Antibody swaps against a DUF2188 domain-containing protein

The target is a DUF2188 domain-containing protein, or one domain of it. Its site spans a helix rich in charged side chains, neighbouring strands and loops, and a small hydrophobic patch.

Target sequence: MGKNQHVTPHKDGGWQVKGENNLRATVRTSTQAEAIERAREIARRQESELFIHGKNGRIRERDSYGNDPYPPKG

The binder is an antibody Fv, starting as: VH: EVQLVESGGGLVKPGGSLKLSCAASGFTVSNFDMSWVRQSPEKRLEWVATIYRIGGLTYYPDSVKGRFTISRDNAKNTLYLQMSSLRSDDTAIYYCTREIMIKQKKGYWGQGTILTVSS VL: DIVVTQSPKFMSTSAGDRVSITCKARQDVYADLNWYQQKPGQSPKLLIYRASRRATGVPDRFTGSGSGTDFTLTISSVQSEDVADYFCQQDAFSTQTFGAGTKLELK

Folding the sequences together gives this model.
Amino acid sequence: MGKNQHVTPHKDGGWQVKGENNLRATVRTSTQAEAIERAREIARRQESELFIHGKNGRIRERDSYGNDPYPPKG
Amino acid sequence: EVQLVESGGGLVKPGGSLKLSCAASGFTVSNFDMSWVRQSPEKRLEWVATIYRIGGLTYYPDSVKGRFTISRDNAKNTLYLQMSSLRSDDTAIYYCTREIMIKQKKGYWGQGTILTVSS
Amino acid sequence: DIVVTQSPKFMSTSAGDRVSITCKARQDVYADLNWYQQKPGQSPKLLIYRASRRATGVPDRFTGSGSGTDFTLTISSVQSEDVADYFCQQDAFSTQTFGAGTKLELK
Repeated sequence: MGKNQHVTPHKDGGWQVKGENNLRATVRTSTQAEAIERAREIARRQESELFIHGKNGRIRERDSYGNDPYPPKG
Repeated sequence: EVQLVESGGGLVKPGGSLKLSCAASGFTVSNFDMSWVRQSPEKRLEWVATIYRIGGLTYYPDSVKGRFTISRDNAKNTLYLQMSSLRSDDTAIYYCTREIMIKQKKGYWGQGTILTVSS
Repeated sequence: DIVVTQSPKFMSTSAGDRVSITCKARQDVYADLNWYQQKPGQSPKLLIYRASRRATGVPDRFTGSGSGTDFTLTISSVQSEDVADYFCQQDAFSTQTFGAGTKLELK
């Protein structure tokens, strides 16, 4: 089971992708969109959760590639 | 039941524009990555657009980038493909698709709508 | 674009035969390769996702294998309802690529 992925703002500007509980970012990017793209690739491969943080550090969006967060009704 | 129903296809001259619609039922379109895939008269399948649920980010292959725009209207639960500068090699059946969810073990495709680009 | 080369283009076989269709990606797509079946007048139907996972309702005779760049769809005992076009698709990245297709017919 792979580690959940977090897209967070970097303290020195830009954005980063970091595995949950890792000390170092896996990827640093200039834009959130690029970080989301990279993080989605990792989370899909690992069948893990993807968390998108806002500029204030709070989680704004979540996506699950191991569990369906919005199961279909029919 | 999940259903995807495409509409808006037709006959268009080269250089023209057309907007396709995909009405979704049984799920909320903004909760899934949604795509358009086309099939040529020679039966070749080509992906032409995706909109991610996360961030609403959009992606296109070079063949349509700059000419096609995917969008969604959450109030109408509808996905769109706005096409411009159409060429004869855009002639195809256009399918609306929902991402494959690993735990649900299903892919969803609509029935398709036909676009013909001809002089 | 990640080119995916599918072979053979055309296959004629007898009922009960074992057949294999291959897809080769120009770069590592991990396990993110899907297989579809399309019968005349119908939309493509998902058979296999994540290289080897059978979609709901797909018979056991369909198996997918491979990872990285080389992938195979095997039908262990072809039946008459398996006459169709078959396509592979990589979806490992923000872009998607389909193979050119394989037409399966019975003799």

Numbering runs sequentially along each chain shown, and CDRs are the antibody's binding loops. Every structure and outcome here is computed; none comes from measurement.

Step 1. What follows from aspartate in place of heavy-chain Tyr59 (CDR-H2) and threonine in place of heavy-chain Ile102 (CDR-H3)?

Prediction: Computed binding goes down, and the starting design remains the running best. Tyr59 lies against target Glu37 and Ile102 against target Glu47. The variant cannot be placed reliably, though aspartate might repel Glu37.

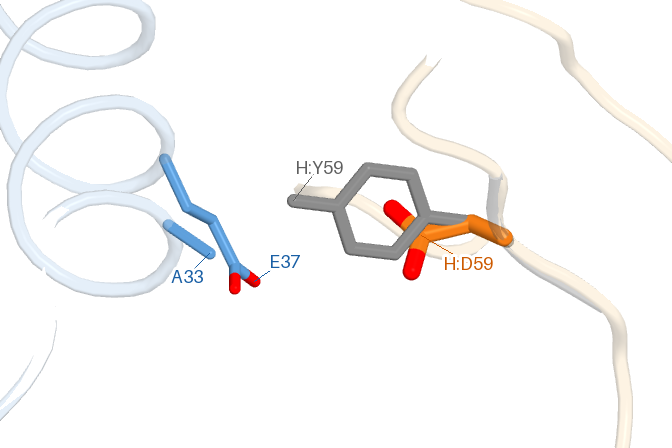
Aspartate (orange) in place of heavy-chain Tyr59 (gray), overlaid on the earlier pose, with target Ala33 and Glu37 (blue). Throughout, dashed lines are the polar contacts of just the one model drawn; some don't hold up in repeat predictions, and the text doesn't count them.

Step 2. What about leucine in place of heavy-chain Asp33 (CDR-H1) and methionine in place of heavy-chain Ile102?

Prediction: The pair is expected to reduce affinity. Leucine cannot keep Asp33's salt bridge, a pairing of opposite charges, with target Arg40. That is a plausible cost, but the new contacts are uncertain.

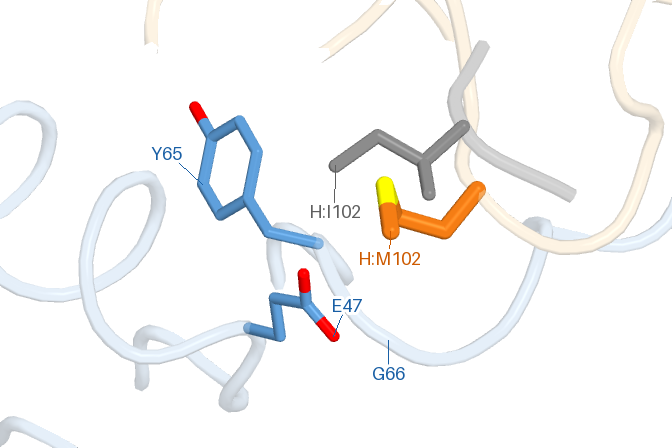
Methionine in place of heavy-chain Ile102, with target Glu47, Tyr65 and Gly66.

Step 3. How does the heavy chain fare with serine in place of Asn31, tryptophan in place of Leu57 and leucine in place of Met101?

Prediction: Predicted binding is weaker, with no dependable bound structure. Asn31 and Met101 only graze the target, whereas Leu57 rests on target Ala33 and Ile36. Tryptophan may be too bulky there.

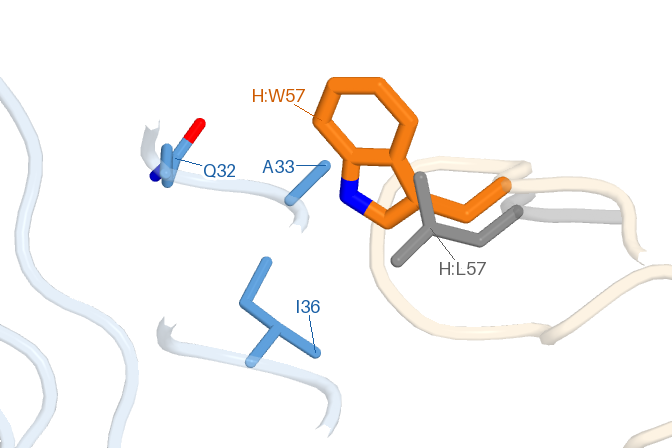
Tryptophan in place of heavy-chain Leu57, with target Gln32, Ala33 and Ile36.

Step 4. What if the heavy chain takes serine in place of both Asn31 and Arg53, and asparagine in place of Lys103?

Prediction: Predicted affinity falls. Arg53 forms a salt bridge with target Asp63, and Lys103 leans on target Asn67. Removing positive charge near Asp63 may hurt, although the variant's position is unresolved.

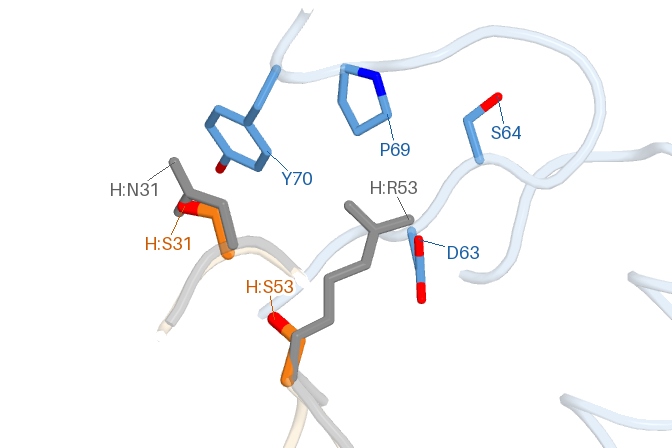
Serine in place of heavy-chain Arg53 and Asn31, overlaid on the earlier pose, with target Asp63 and Tyr70.

Step 5. What comes of proline in place of light-chain Arg53 (CDR-L2) and arginine in place of light-chain Phe93 (CDR-L3)?

Prediction: These swaps are predicted to be damaging. They remove the charge paired with target Glu47 and the ring resting on target Glu41. Without a trustworthy structure, it is unclear whether the new arginine finds a partner.

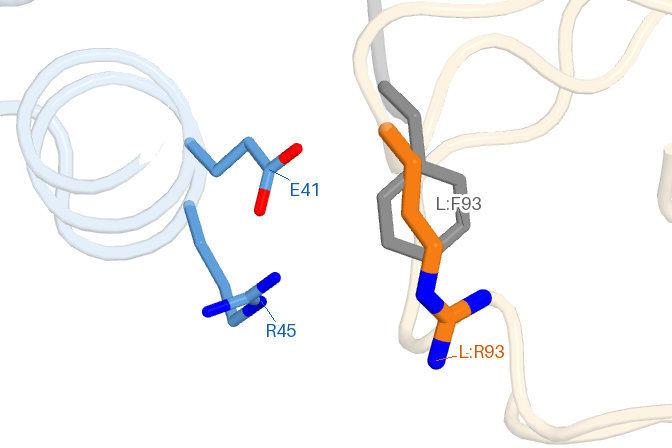
Arginine in place of light-chain Phe93, with target Glu41 and Arg45.

Step 6. What about lysine in place of heavy-chain Arg53, valine in place of heavy-chain Leu57 and phenylalanine in place of light-chain Tyr30 (CDR-L1)?

Prediction: Computed binding goes down. The original residues meet target Asp63, the Ala33 and Ile36 surface, and Arg45, respectively. Shorter valine might pack less well, but no clear binding arrangement emerges to test this.

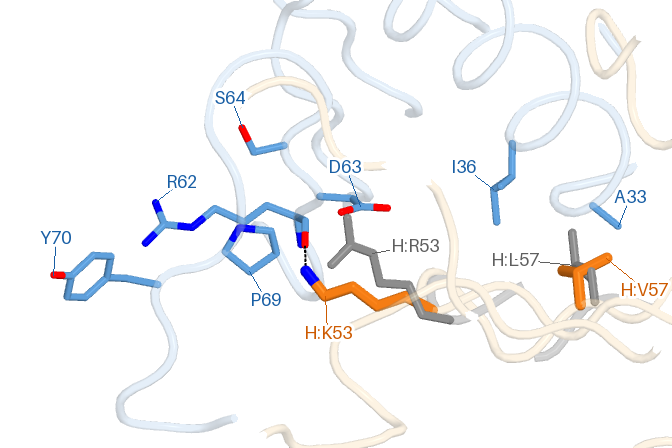
Lysine and valine in place of heavy-chain Arg53 and Leu57, with target Ala33, Ile36 and Asp63.

Step 7. What happens with histidine in place of heavy-chain Gln104 and glutamate in place of light-chain Tyr30?

Prediction: Affinity is expected to drop. Gln104 has no lasting target contact, while Tyr30 lies against target Arg45. Glutamate could in principle pair with that arginine, but the variant's placement is uncertain and the loss unexplained.

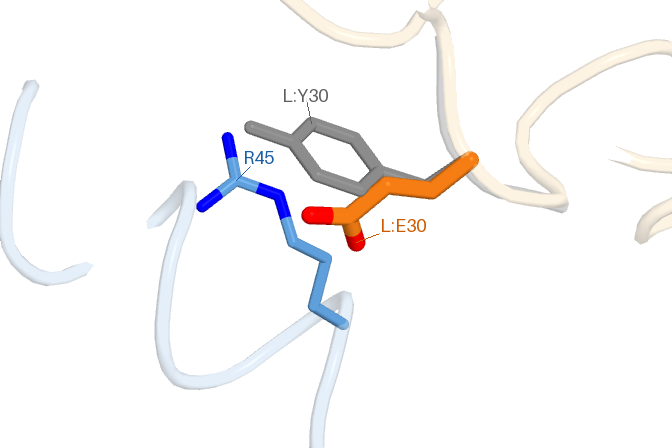
Glutamate in place of light-chain Tyr30, overlaid on the earlier pose, with target Arg45.

Step 8. What follows from arginine in place of heavy-chain Tyr59 and lysine in place of heavy-chain Met101?

Prediction: Predicted affinity rises sharply, and both swaps enter the running best. Arg59 forms a salt bridge with target Glu37, where tyrosine only packed. Methionine brushed target Ser64; Lys101 hydrogen-bonds to its backbone and pairs with target Asp63.

Matching these acids with positive charges probably explains the gain, though neither swap is tested alone. It comes even as heavy-chain Arg53 leaves Asp63 and heavy-chain Tyr52 loses its hydrogen bond to target Arg40.

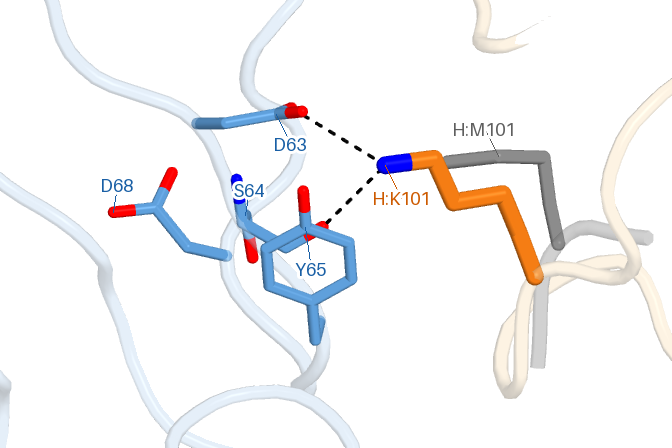
Lysine in place of heavy-chain Met101, with target Asp63 and Ser64.

Step 9. What if heavy-chain CDR-H1 has alanine in place of Thr28 and lysine in place of Asn31?

Prediction: Predicted binding is weaker. In the running best, Thr28 shares a backbone hydrogen bond with target Gly74, and Asn31 rests on target Pro71. Neither replacement holds a steady contact, suggesting a looser grip on the target's tail.

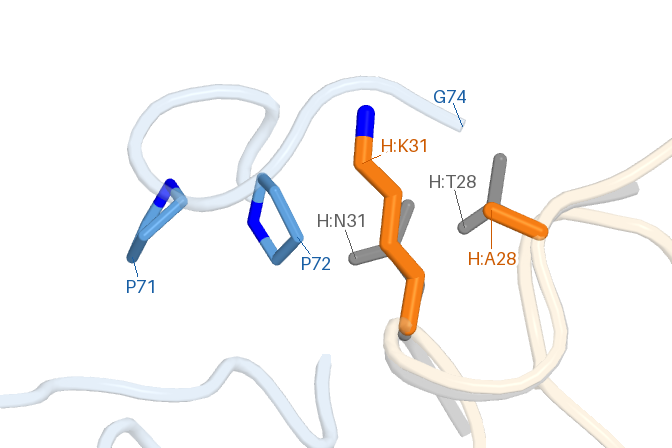
Lysine and alanine in place of heavy-chain Asn31 and Thr28, with target Pro71 and Gly74.

Step 10. How do asparagine in place of heavy-chain Gly55 and leucine in place of heavy-chain Ile102 fare?

Prediction: Together they are predicted to be damaging. Leucine preserves the packing against target Glu47, but Asn55 loses glycine's backbone hydrogen bond to target Glu61. Heavy-chain Ile54 also trades target Glu61 and Arg62 for Leu50. These shifts may outweigh a new salt bridge from heavy-chain Arg53 to Glu61.

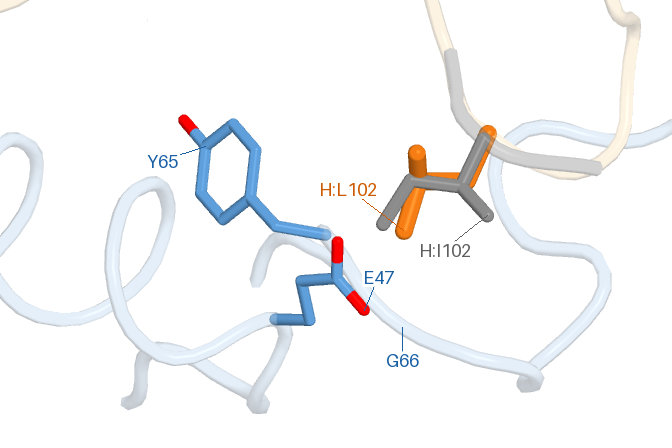
Leucine in place of heavy-chain Ile102, with target Glu47, Tyr65 and Gly66.

Step 11. What about serine in place of heavy-chain Asn31 and lysine in place of light-chain Asp32?

Prediction: Computed binding is about level, so neither is kept. Serine loosens the contact with target Pro71. Asp32 skims target Arg45, whereas Lys32 lies against target Arg44, bringing like charges together. New light-chain contacts with target Arg45 and Glu37 may offset these costs.

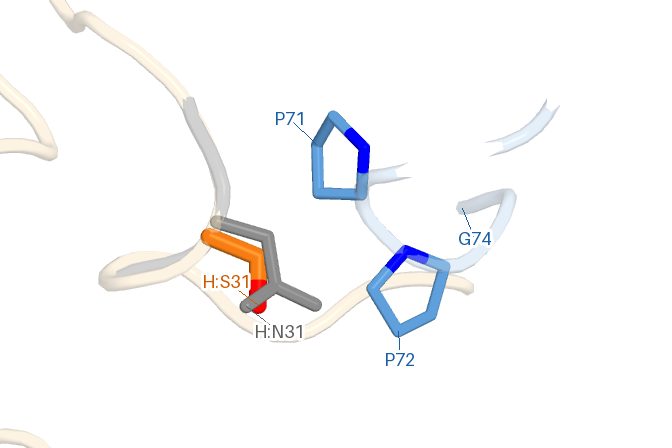
Serine in place of heavy-chain Asn31, with target Pro71, Pro72 and Gly74.

Step 12. What comes of lysine in place of heavy-chain Arg53 and leucine in place of heavy-chain Gly55, both in CDR-H2?

Prediction: The pair is expected to enhance affinity and joins the running best. Lys53 keeps arginine's hydrogen bond to the target Arg62 backbone, while leaving target Tyr70 and Pro71 for Asp63. Leu55 exchanges glycine's backbone bond for packing against target Ile36 and Glu61. Covering hydrophobic surface may help, something the polar asparagine of step 10 is less suited to.

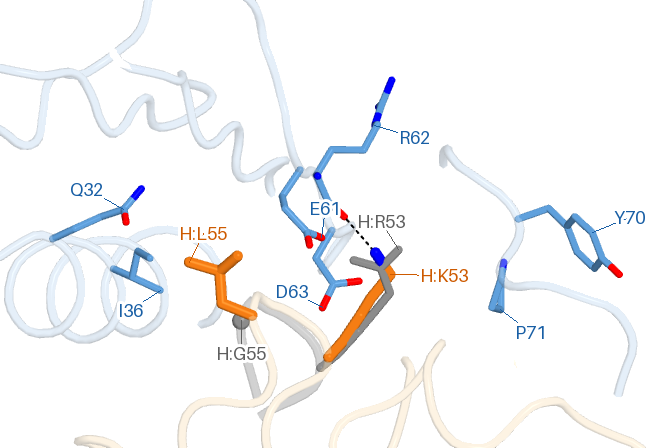
Lysine and leucine in place of heavy-chain Arg53 and Gly55, with target Ile36, Glu61, Arg62 and Asp63.

Step 13. What happens with aspartate in place of heavy-chain Gln104 and threonine in place of light-chain Asp91 (CDR-L3)?

Prediction: The swaps are predicted to be tolerated, leaving the running best unchanged. Position 104 loses only a glancing contact with target Gly74. Thr91 keeps the backbone bond to target Arg44 and replaces the salt bridge with a hydrogen bond, apparently a fair exchange.

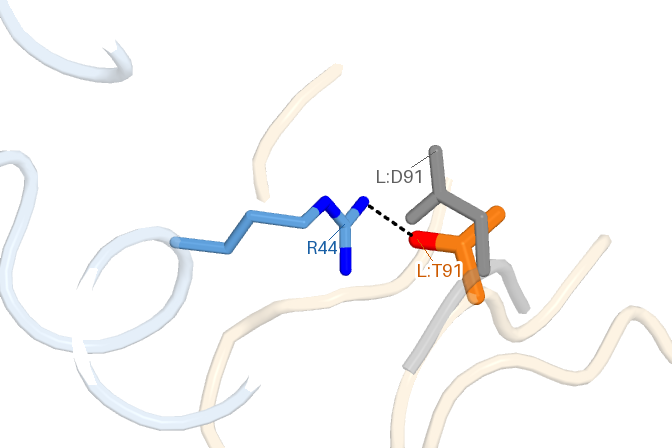
Threonine in place of light-chain Asp91, with target Arg44.

Step 14. What if threonine in place of light-chain Asp91 comes with tyrosine in place of heavy-chain Phe32?

Prediction: Predicted affinity hardly moves, and neither is carried forward. Thr91 again hydrogen-bonds to target Arg44. Phe32 has no steady partner, and tyrosine just reaches target Pro72. A new salt bridge between heavy-chain Glu99 and target Arg40 brings no evident net gain.

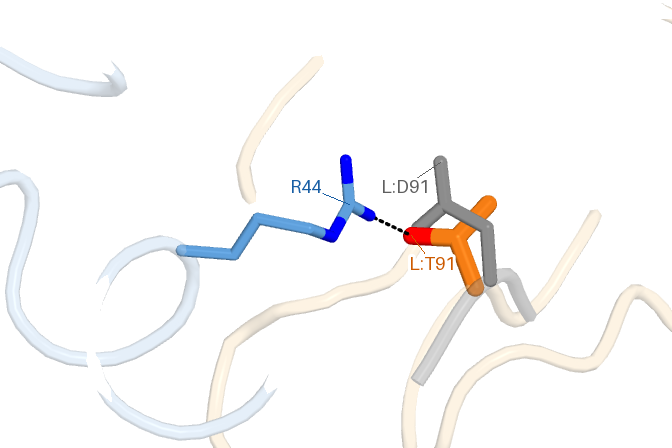
Target Arg44 with threonine in place of light-chain Asp91.

Step 15. And tyrosine in place of heavy-chain Phe32 with leucine in place of light-chain Ala92?

Prediction: Computed binding goes down. Tyrosine brushes target Pro72 and Lys73, and leucine, like alanine, only grazes target Arg44. The cost may lie elsewhere: heavy-chain Lys53 stops packing against target Asp63, and light-chain Ser94 against target Glu37.

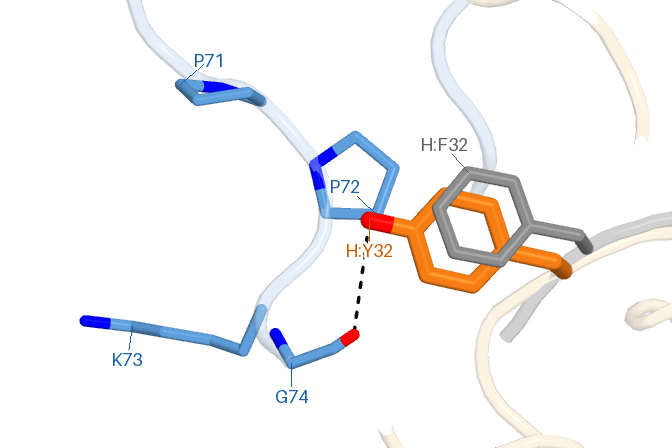
Tyrosine in place of heavy-chain Phe32, with target Pro72 and Lys73.

Step 16. How does the light chain fare with glycine in place of Tyr30, threonine in place of Asp91 and leucine in place of Ala92?

Prediction: Predicted binding is stronger, and all three enter the running best. Glycine largely gives up tyrosine's contact with target Arg45, which gains a salt bridge and a backbone hydrogen bond from light-chain Asp28. Leu92 now nestles against target Glu41, Arg44 and Arg45, while Thr91 hydrogen-bonds to Arg44.

The packing losses of step 15 recur, but here leucine makes substantial contact. Removing the tyrosine ring may give it room, though the threonine could also contribute.

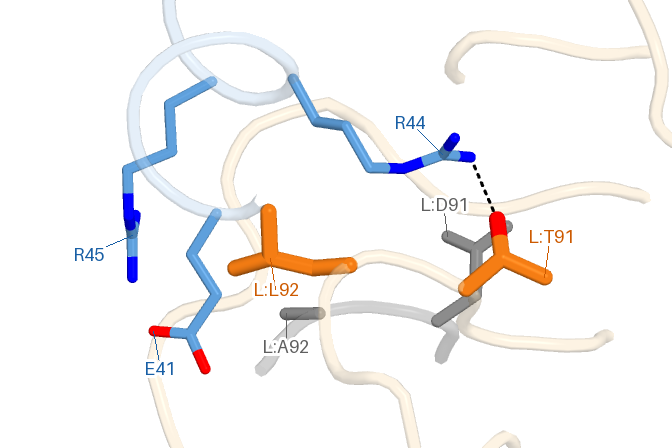
Leucine and threonine in place of light-chain Ala92 and Asp91, with target Glu41, Arg44 and Arg45.

Step 17. What follows from proline in place of heavy-chain Ile54, tryptophan in place of heavy-chain Leu55 and tyrosine in place of light-chain Arg53?

Prediction: Predicted affinity falls steeply, and no reliable complex emerges. Ile54 covers target Ile36, Leu50, Ile52 and Asp63; Leu55 holds target Glu61; light-chain Arg53 pairs with target Glu47. Proline may distort the loop, tryptophan may crowd it, and tyrosine lacks the charge, but their effects cannot be separated.

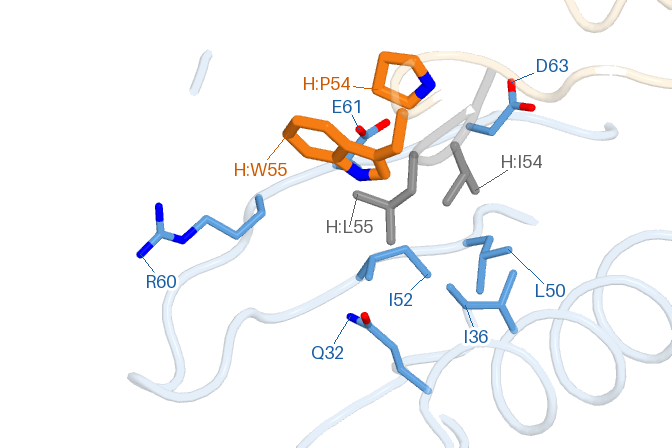
Tryptophan and proline in place of heavy-chain Leu55 and Ile54, overlaid on the earlier pose, with target Ile36, Leu50, Ile52 and Glu61.

Step 18. What about tyrosine in place of heavy-chain Phe32 and aspartate in place of heavy-chain Gln104?

Prediction: Computed binding stays about the same, and neither is kept. Both original residues lack steady target contacts, as does the aspartate. Tyrosine settles against target Pro72, seemingly to little effect.

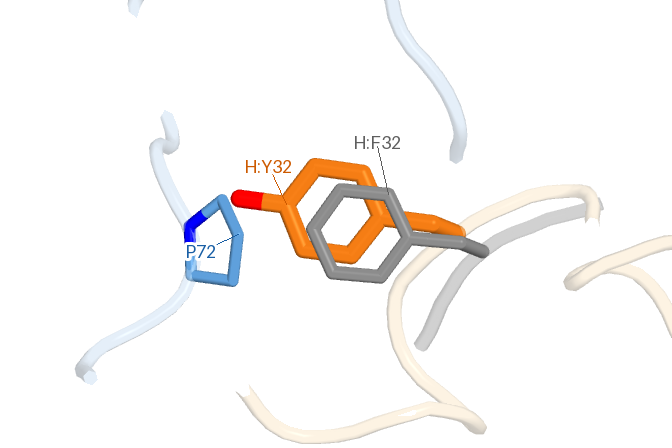
Tyrosine in place of heavy-chain Phe32, with target Pro72.

The overall best combines steps 8, 12 and 16, with far stronger predicted binding than the start and a confidently modelled interface: VH: EVQLVESGGGLVKPGGSLKLSCAASGFTVSNFDMSWVRQSPEKRLEWVATIYKILGLTRYPDSVKGRFTISRDNAKNTLYLQMSSLRSDDTAIYYCTREIKIKQKKGYWGQGTILTVSS VL: DIVVTQSPKFMSTSAGDRVSITCKARQDVGADLNWYQQKPGQSPKLLIYRASRRATGVPDRFTGSGSGTDFTLTISSVQSEDVADYFCQQTLFSTQTFGAGTKLELK

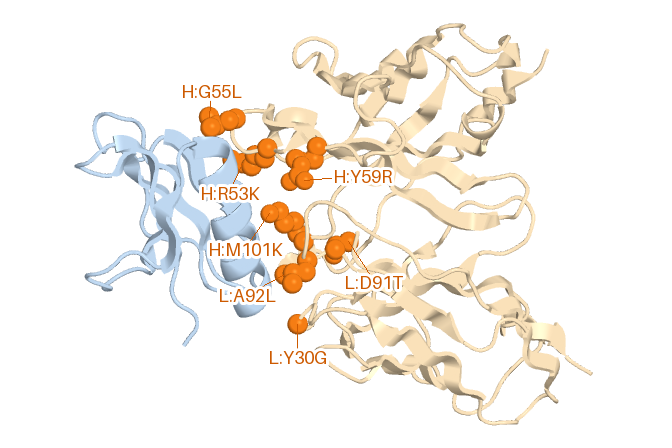
The final complex, with the target pale blue, the binder pale orange and side chains that differ from the start as orange spheres.

The predictions favor a binder that answers this target's charges locally. Positive side chains at heavy-chain 59 and 101 meet target Glu37 and Asp63, and together bring the largest predicted gain. Light-chain Arg50 and Arg53 meet target Glu47. Aspartates at heavy-chain 33, light-chain 32 and light-chain 28 pair with target Arg40, Arg44 and Arg45, respectively.

They also favor aliphatic side chains at heavy-chain 54, 55 and 57, covering target Ala33, Ile36, Leu50, Ile52 and Glu61, beside a heavy-chain Lys53 that reaches the target backbone. Leucine at light-chain 92 suits the helix when accompanied by glycine at 30 and threonine at 91.

The combinations to avoid, on these predictions, put an acid opposite target Glu37, remove the partners of target Arg40 or Glu47, or bring proline or tryptophan into the hydrophobic stretch of CDR-H2. The swaps tried at heavy-chain 32 and 104 offer little. Since every step changes several residues, these preferences are firmest for the combinations tested.